The target is a Cro/C1-type helix-turn-helix domain protein: MTTTYKKARLRAKLKLADASEIIGIDEKDLGRIEKGIVKPSLFILKRMAYKYRVTTDYLLGVQL

The starting binder is an antibody Fv: VH: QVQLQQSGPRLVRPSQTLSLTCAISGDPSSSRARIRSWIRQSPSRGLEWLGRTYIRVSGDDDYAVSVKSRITVNPDTSRNQFTLQLNSVTPEDTALYYCARVVSYSLQYSFIFDYWGQGTLVTVSS VL: QSALTQPASVSGSPGQSITISCTGTSSDFGDDDVVSWYQQHPDKAPKVLLYEDSKRASGVSSRFSGSKSGNTASLTISGLQAEDQADYHCSSVLFPITTVFGGGTKLTVL

Here is the predicted structure of the unmutated complex.
Amino acid sequence: MTTTYKKARLRAKLKLADASEIIGIDEKDLGRIEKGIVKPSLFILKRMAYKYRVTTDYLLGVQL
Amino acid sequence: QVQLQQSGPRLVRPSQTLSLTCAISGDPSSSRARIRSWIRQSPSRGLEWLGRTYIRVSGDDDYAVSVKSRITVNPDTSRNQFTLQLNSVTPEDTALYYCARVVSYSLQYSFIFDYWGQGTLVTVSS
Amino acid sequence: QSALTQPASVSGSPGQSITISCTGTSSDFGDDDVVSWYQQHPDKAPKVLLYEDSKRASGVSSRFSGSKSGNTASLTISGLQAEDQADYHCSSVLFPITTVFGGGTKLTVL
């Protein structure tokens, strides 16, 4: 299952390895987050939003 | 065995630029430890992180707020080196400067300084 | 800099256990933040002991253990030995990018 995490990375034009470096997590774990296998911590979620220049709502798929 | 070797001047005059170089040897090219950092230590402030550079991604370097306007960390992958430049130094920049290799593991993100240089004591004085 | 507070010194006798605390002072520091610990002998660079609150770095004795609850992390050294006499620094990353260190704790083994 592809999540909005992967979409955000691709919008930022980052390869998986490069994104994992600037977020500060292991590349394998970022891949697992993008596949919906594991959830990021709140810190990692906020770092993803910061580095990808998107909102946390976008990453979580929250539409109100 | 990963080794970080520092070089650079030990005395710098106020208002000048402090420049240090860190050379890395023994680090496999397949290593996922591709972040580089500078840290300094003084009696008054203890250990103080200055900044980090991401070797694979240009333009995303992070710097401590206290030095952000004056600092640059530059990788030189062709020489397996990275440099610190700190502009407009004052005596408050007197410290023992360390370079370090940075590793991040797992989902619980923690920039870990797993190998450190030997330290360079830099004195800023007239 | 003082974003993480540590006691200035602790002491113990050989064979005892001691605990060093590290407390975040910012309202943004809490359950989702992790702490690393470094050991520094005199005139030497720091060496990583623990990361992610409780995980030991490669080659670190199981005598070193860690935990974190809320805004406070703890490093525990069991079976205290003379060579454990050193400075101990906690570290964390504050959102968004800032690495911080505690003020350091001097451990004396008596």

The site includes a largely acidic stretch of the target from Asp18 to Asp29, with a loop at Gly24, Ile25 and Asp26, and a helix bearing Phe43, Ile44, Arg47, Tyr50 and Lys51. Antibody residues take H: for the heavy chain or L: for the light, and are numbered sequentially along each chain; target residues have no prefix. Every structure and binding outcome here is computed, not measured. Each mutant is made from, and compared with, the best design so far, called the template.

How does H:aspartate 60 to tyrosine with H:tyrosine 105 to glycine look for binding? In CDR-H2, H:Asp60 rests against Ile22 and has a backbone hydrogen bond with Lys51; in CDR-H3, H:Tyr105 only grazes Asp26.

Promising: predicted binding improves, and this mutant becomes the template. H:Tyr60 keeps the old contacts and reaches Leu14, while H:Gly105 brushes Ile25 and Asp26. Some contacts elsewhere go, including a hydrogen bond from H:Ser104 to Gly24. The ring may cover more nonpolar surface and glycine may free the loop, but their contributions cannot be separated.

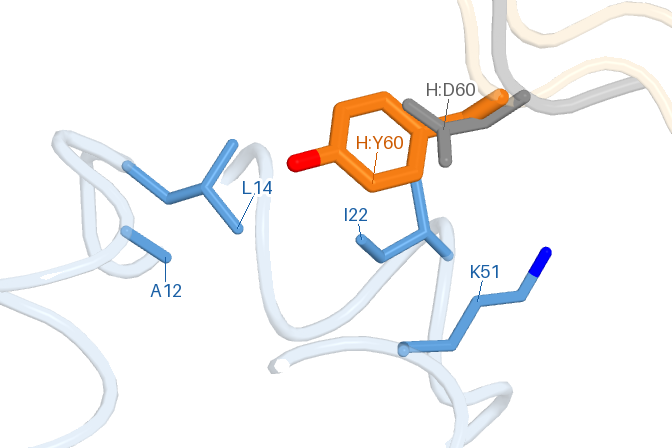
H:Aspartate 60 to tyrosine beside Leu14, Ile22 and Lys51, with the old side chain gray, the new one orange and target residues blue. These views use one predicted model apiece and draw its polar contacts as dashes; only those that persist from model to model count as bonds in the text.

Tighter or looser binding after H:serine 104 to valine, where the CDR-H3 serine lies against Gly24?

Neither, really, in the prediction, so the template stays. Valine touches Ile25 as well as Gly24, but this extra nonpolar contact seems insufficient by itself.

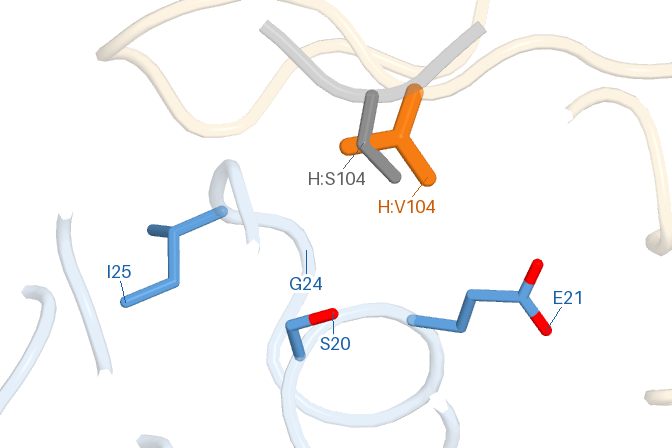
H:Serine 104 to valine, near Glu21, Gly24 and Ile25.

Would H:tyrosine 54 to aspartate with H:leucine 107 to histidine be expected to raise or lower binding? The CDR-H2 tyrosine lies across Glu21 and Ile22, and the CDR-H3 leucine meets Asp29.

Lower it, most likely, and by a lot; the mutant is dropped. H:Asp54 still touches Ile22 but puts a negative charge near Glu21, while H:His107 only skims Ile25, Asp26 and Asp29. Repulsion and lost packing plausibly outweigh new polar contacts elsewhere.

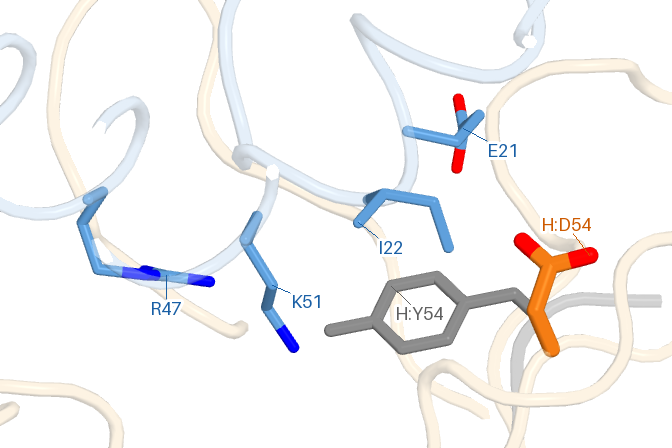
H:Tyrosine 54 to aspartate, with Glu21, Ile22, Arg47 and Lys51.

How does H:tyrosine 109 to proline look, given that this CDR-H3 tyrosine contacts Ile23, Phe43, Ile44 and Arg47 and hydrogen-bonds to the arginine?

Unremarkable, with predicted binding unchanged and the template retained. Proline sits against Ile25, Phe43 and Ile44, and main-chain hydrogen bonds appear from H:Gly105 to Gly24 and from H:Ser106 to Asp26. This backbone pairing may make up for the tyrosine's lost contacts.

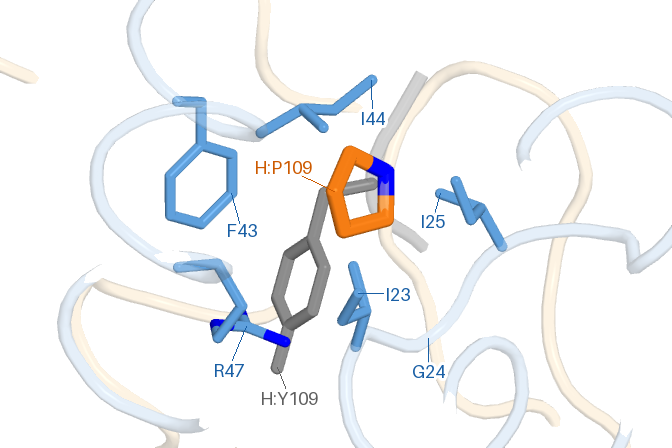
H:Tyrosine 109 to proline, among Ile23, Ile25, Phe43, Ile44 and Arg47.

Tighter or looser after H:arginine 52 to isoleucine with L:aspartate 32 to leucine? The CDR-H2 arginine has no lasting contact with the target, and the CDR-L1 aspartate just reaches Leu42.

Looser, by prediction, so neither mutation is kept. Neither new side chain settles on the target, and L:Ile97 loses its contact with Tyr50. Charges have been traded for hydrophobic groups that find no target partner, though the contacts do not reveal which mutation costs more.

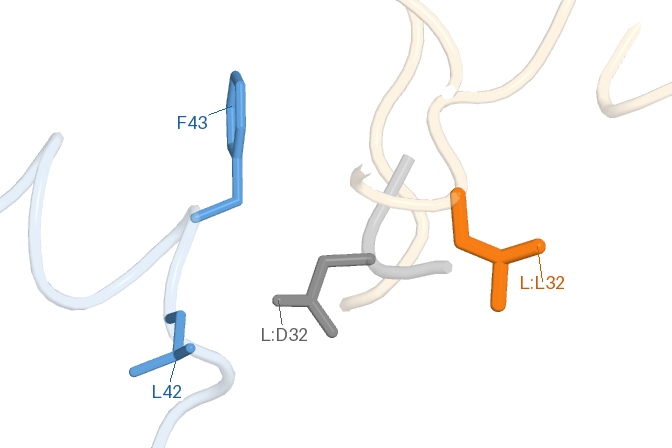
L:Aspartate 32 to leucine, shown with Leu42 and Phe43.

Would H:arginine 56 to histidine with H:tyrosine 109 to proline be expected to raise or lower binding? H:Arg56, in CDR-H2, grazes Asp18 and Glu21, while H:Tyr109 sits among Ile23, Phe43, Ile44 and Arg47.

Neither; binding would likely be unchanged, and the template stands. Histidine brushes Asp18. Proline again meets Ile25, Phe43 and Ile44, and the backbone pairing returns, now also joining H:Ser110 to Gly24. The result resembles proline alone, suggesting that H:Arg56 contributes little.

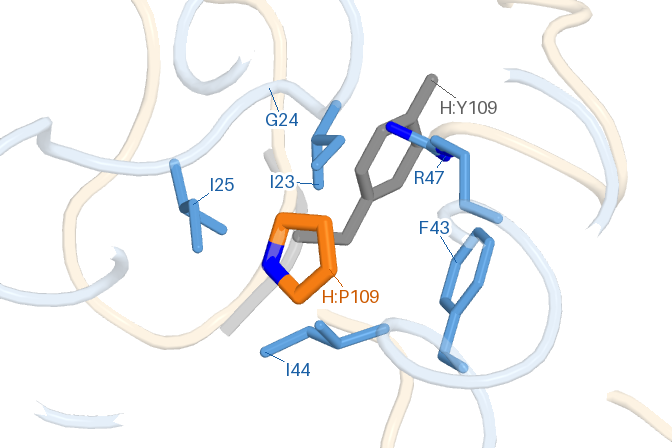
H:Tyrosine 109 to proline, shown with Gly24, Ile25, Phe43, Ile44 and Arg47.

How does L:aspartate 31 to glutamate look, at a CDR-L1 position with no stable target contact?

Unremarkable: computed binding is about the same, and the mutation is left behind. Glutamate keeps the charge and, despite its extra length, also finds no partner on the target.

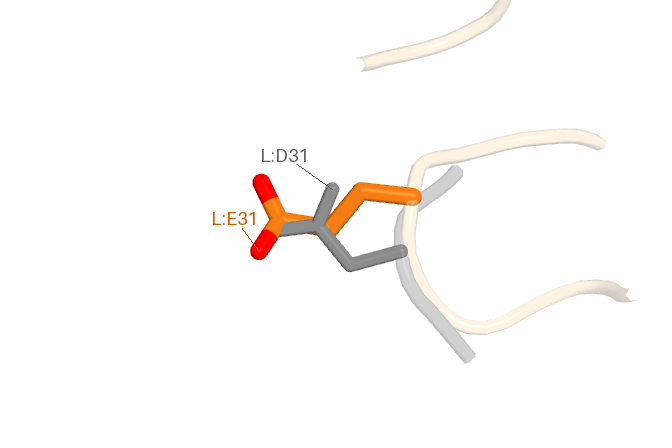
L:Aspartate 31 to glutamate, with the old binder laid onto the new pose and no target residue near enough to draw.

Tighter or looser after H:tyrosine 54 to serine, replacing the ring that lies on Glu21 and Ile22?

Looser, the prediction says, so tyrosine stays. Serine scarcely reaches Glu21 and leaves Ile22, while H:Arg56 comes near the similarly charged Lys15. Since serine is neutral, the ring's packing probably matters quite apart from any repulsion that aspartate causes here.

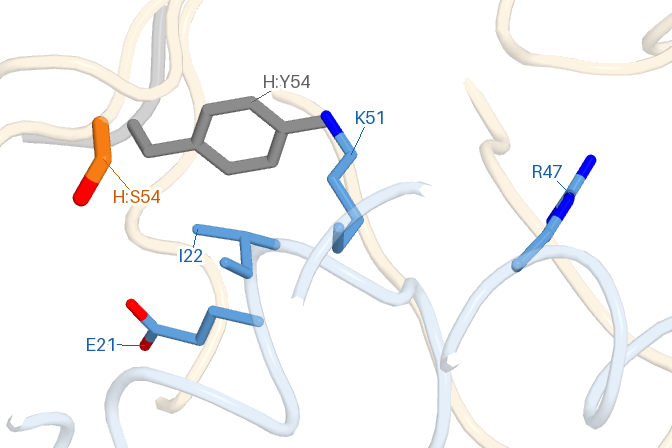
H:Tyrosine 54 to serine, with Glu21, Ile22, Arg47 and Lys51.

Relative to the template, would H:serine 104 to valine with H:tyrosine 109 to proline raise or lower binding? The serine touches Gly24, and the tyrosine Ile23, Phe43, Ile44 and Arg47.

Raise it, according to the prediction, and this becomes the template. H:Val104 contacts Gly24 and Ile25, while H:Pro109 fits against Ile25, Phe43, Ile44 and Arg47. H:Ser110 gains a main-chain hydrogen bond with Gly24, and L:Phe95 meets Tyr50. Each mutation is neutral alone, so the gain belongs to the pair. Perhaps proline shapes the loop so that both side chains can close around Ile25.

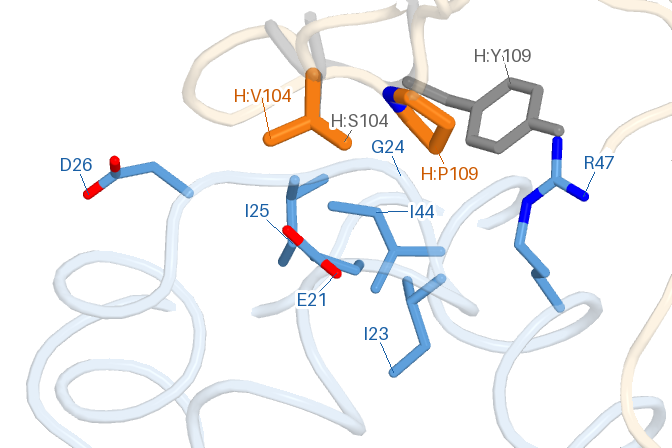
H:Serine 104 to valine and H:tyrosine 109 to proline, with Gly24, Ile25, Ile44 and Arg47.

How does H:arginine 34 to glutamine look, when this CDR-H1 arginine forms salt bridges with Asp18 and Glu21 and leans on the latter?

Unremarkable, with modelled binding unchanged, so arginine remains. Glutamine stays against Glu21 and makes a backbone hydrogen bond with it. The salt bridges may be worth little, as is common where water competes for the charges.

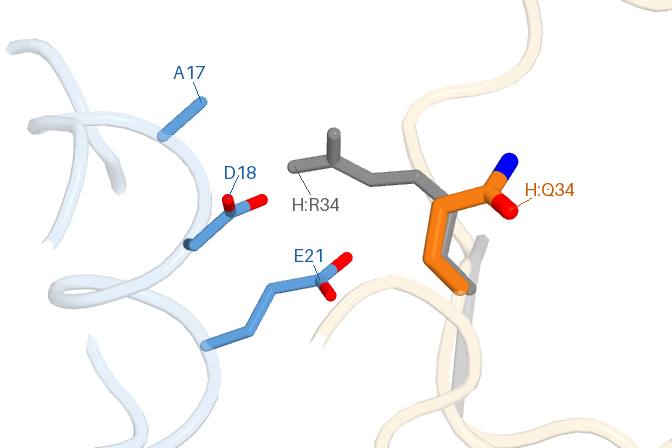
H:Arginine 34 to glutamine, beside Ala17, Asp18 and Glu21.

Tighter or looser after H:valine 104 to leucine, where valine nestles against Gly24 and Ile25?

Much looser in the prediction, and valine is kept. Leucine touches Glu21 and Gly24 but not Ile25, and H:Pro109 loses Ile25 too. The longer side chain probably does not fit, disturbing a close approach that smaller residues allow.

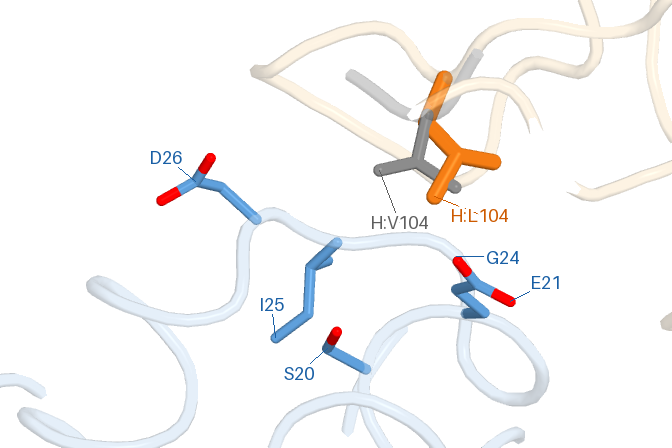
H:Valine 104 to leucine, near Glu21, Gly24 and Ile25.

Would H:glycine 105 to tyrosine with L:isoleucine 97 to threonine be expected to raise or lower binding? The glycine now pairs its backbone with that of Asp26, and the CDR-L3 isoleucine rests on Tyr50.

Lower it, most likely, so the template holds. The restored tyrosine merely grazes Asp26, without the hydrogen bond, while threonine still touches Tyr50. Lost backbone pairing is a plausible cause, though a smaller, more polar partner for Tyr50 could also contribute.

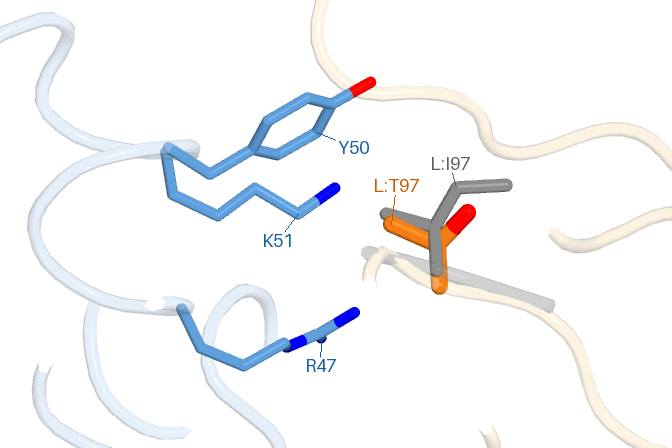
L:Isoleucine 97 to threonine, with Arg47, Tyr50 and Lys51.

How does H:proline 109 to tyrosine with L:aspartate 32 to histidine look? Proline contacts Ile25, Phe43, Ile44 and Arg47, while the aspartate skims Ser41, Leu42 and Phe43.

Poor; predicted binding deteriorates, and the mutant is discarded. Tyrosine contacts only Gly24 and Arg47, and histidine meets Phe43. The bond between H:Ser110 and Gly24 disappears, as do the H:Arg34 salt bridge to Glu21 and the L:Phe95 contact with Phe43. This fits a loop-shaping role for proline, although histidine may share the blame.

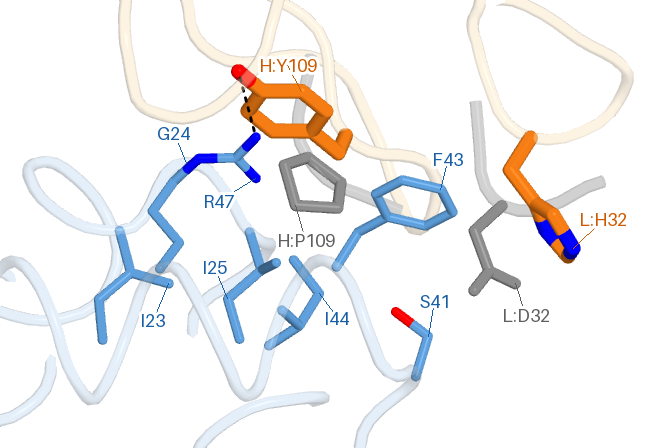
H:Proline 109 to tyrosine and L:aspartate 32 to histidine, with Gly24, Ile25, Phe43 and Arg47.

Tighter or looser after H:tyrosine 60 to isoleucine with H:serine 110 to histidine? The tyrosine covers Leu14 and Ile22 and has a backbone hydrogen bond with Lys51; the CDR-H3 serine pairs its main chain with Gly24.

Looser, as modelled, so neither is adopted. Both hydrogen bonds survive. Isoleucine touches Ile22 and Lys51 but not Leu14, which H:Val57 now meets. Losing the ring or crowding CDR-H3 could be responsible; the contacts do not settle it.

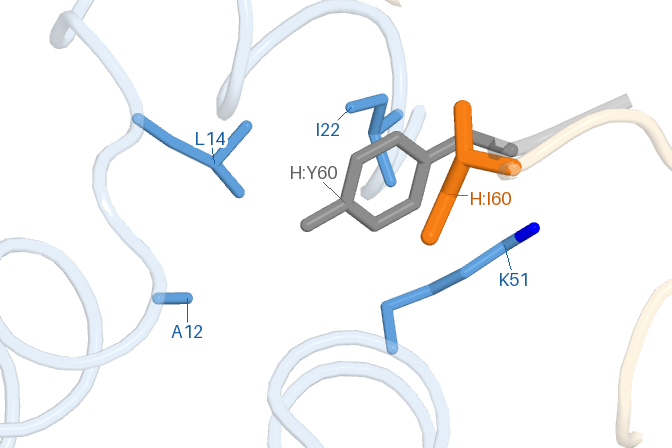
H:Tyrosine 60 to isoleucine, beside Leu14, Ile22 and Lys51.

Would H:serine 106 to glycine be expected to raise or lower binding, given this CDR-H3 residue's main-chain hydrogen bond with Asp26?

Neither; it would likely leave binding unchanged, and serine stays. Glycine makes the same bond, which needs no side chain, so the hydroxyl appears dispensable.

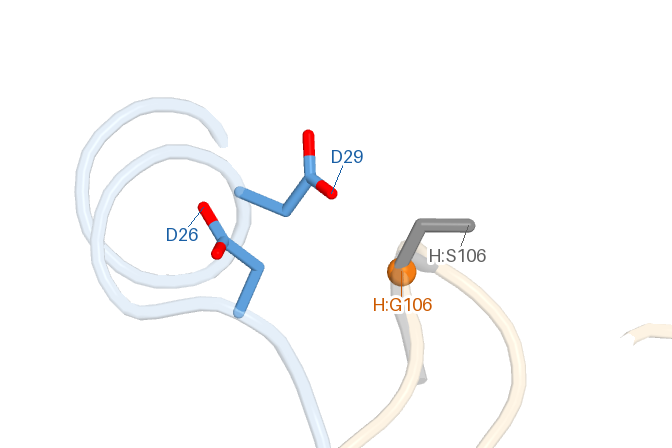
H:Serine 106 to glycine, near Asp26 and Asp29.

How does H:tyrosine 60 to leucine with L:aspartate 33 to glycine look? H:Tyr60 contacts Leu14, Ile22 and Lys51, and the CDR-L1 aspartate lightly touches Phe43.

Unremarkable, with predicted binding level and no change of template. Leucine keeps Ile22 and the Lys51 backbone bond but loses Leu14, while glycine makes no lasting contact. A new salt bridge from L:Asp28 to Lys46 may compensate, or leucine may simply be an adequate partner for Ile22.

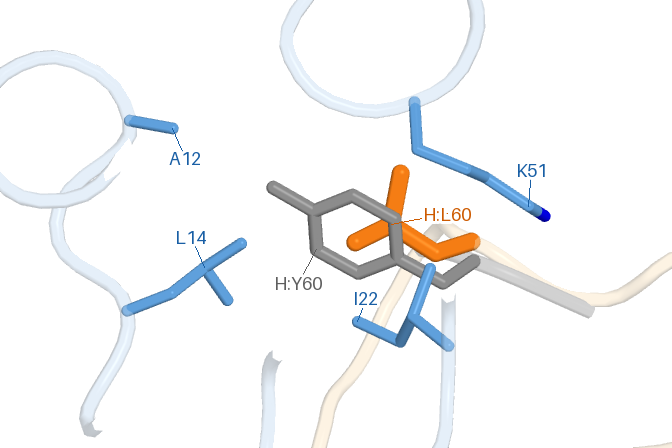
H:Tyrosine 60 to leucine, beside Leu14, Ile22 and Lys51.

Tighter or looser after H:valine 104 to threonine, at the contact with Gly24 and Ile25?

Neither, really, as computed, and the template keeps valine. Threonine preserves both contacts and adds a hydrogen bond to the Ile25 backbone. It has nearly valine's shape, so set beside leucine, it suggests that fit matters more here than hydrophobicity.

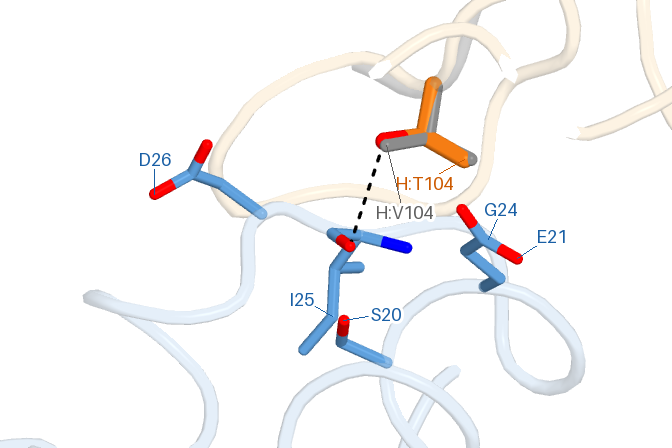
H:Valine 104 to threonine, near Gly24, Ile25 and Asp26.

Would L:valine 93 to leucine be expected to raise or lower binding, where the CDR-L3 valine only brushes Phe43 and Arg47?

Raise it, most likely, and the mutation is kept. Leucine settles against both residues, probably because its extra length spans a gap. Elsewhere, L:Asp32 gains contact with Phe43, H:Val57 with Ile22 and H:Val104 with Glu21, while H:Tyr60 loses its backbone bond with Lys51.

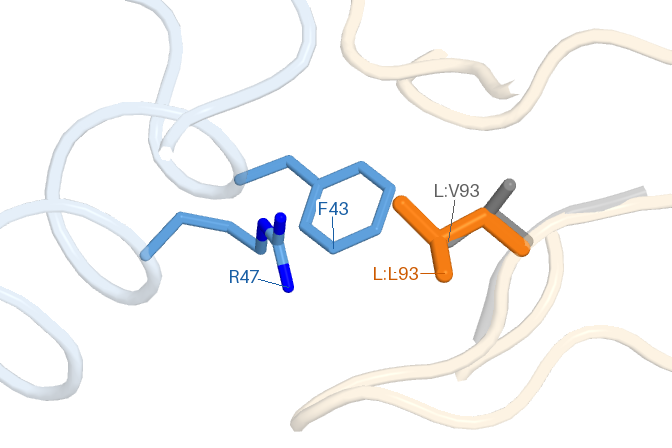
L:Valine 93 to leucine, beside Phe43 and Arg47.

Which design comes out best overall?

This last mutant, which is predicted to bind far better than the start and has a confidently modelled interface. It carries H:Tyr60, H:Val104, H:Gly105, H:Pro109 and L:Leu93.

Its sequence is: VH: QVQLQQSGPRLVRPSQTLSLTCAISGDPSSSRARIRSWIRQSPSRGLEWLGRTYIRVSGYDDYAVSVKSRITVNPDTSRNQFTLQLNSVTPEDTALYYCARVVVGSLQPSFIFDYWGQGTLVTVSS VL: QSALTQPASVSGSPGQSITISCTGTSSDFGDDDVVSWYQQHPDKAPKVLLYEDSKRASGVSSRFSGSKSGNTASLTISGLQAEDQADYHCSSLLFPITTVFGGGTKLTVL

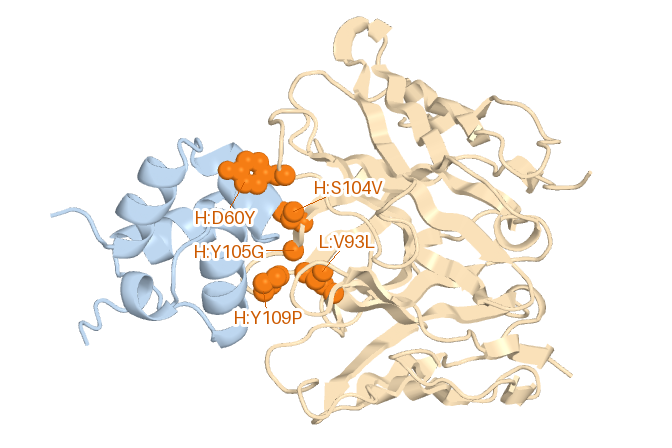
The whole final complex, with the target pale blue, the binder pale orange and side chains that differ from the start as orange spheres.

What does this target want from a binder?

The predictions favor a CDR-H3 that lies close along the loop from Gly24 to Asp26, pairing backbones through H:Gly105, H:Ser106 and H:Ser110. They favor a small branched residue at H:104, valine or threonine, together with proline at H:109, so that both touch Ile25. Valine and proline show their benefit only in combination.

On either side, they favor side chains large enough to cover nonpolar surface: tyrosine at H:54 over Glu21 and Ile22, tyrosine or perhaps leucine at H:60 against Ile22, and leucine at L:93 against Phe43 and Arg47. L:Phe95, L:Pro96 and L:Ile97 gather around Tyr50, and H:Asp62 pairs with Lys51, though none of these is tested alone. The positive charges at H:34 and H:56 seem replaceable.

The predictions disfavor leucine at H:104 and a small residue at H:54, where an acid would also face Glu21. Less certainly, because the mutations come in pairs, they disfavor returning tyrosine to H:105 or H:109, and putting hydrophobic residues at H:52 and L:32, where they find nothing on the target to cover.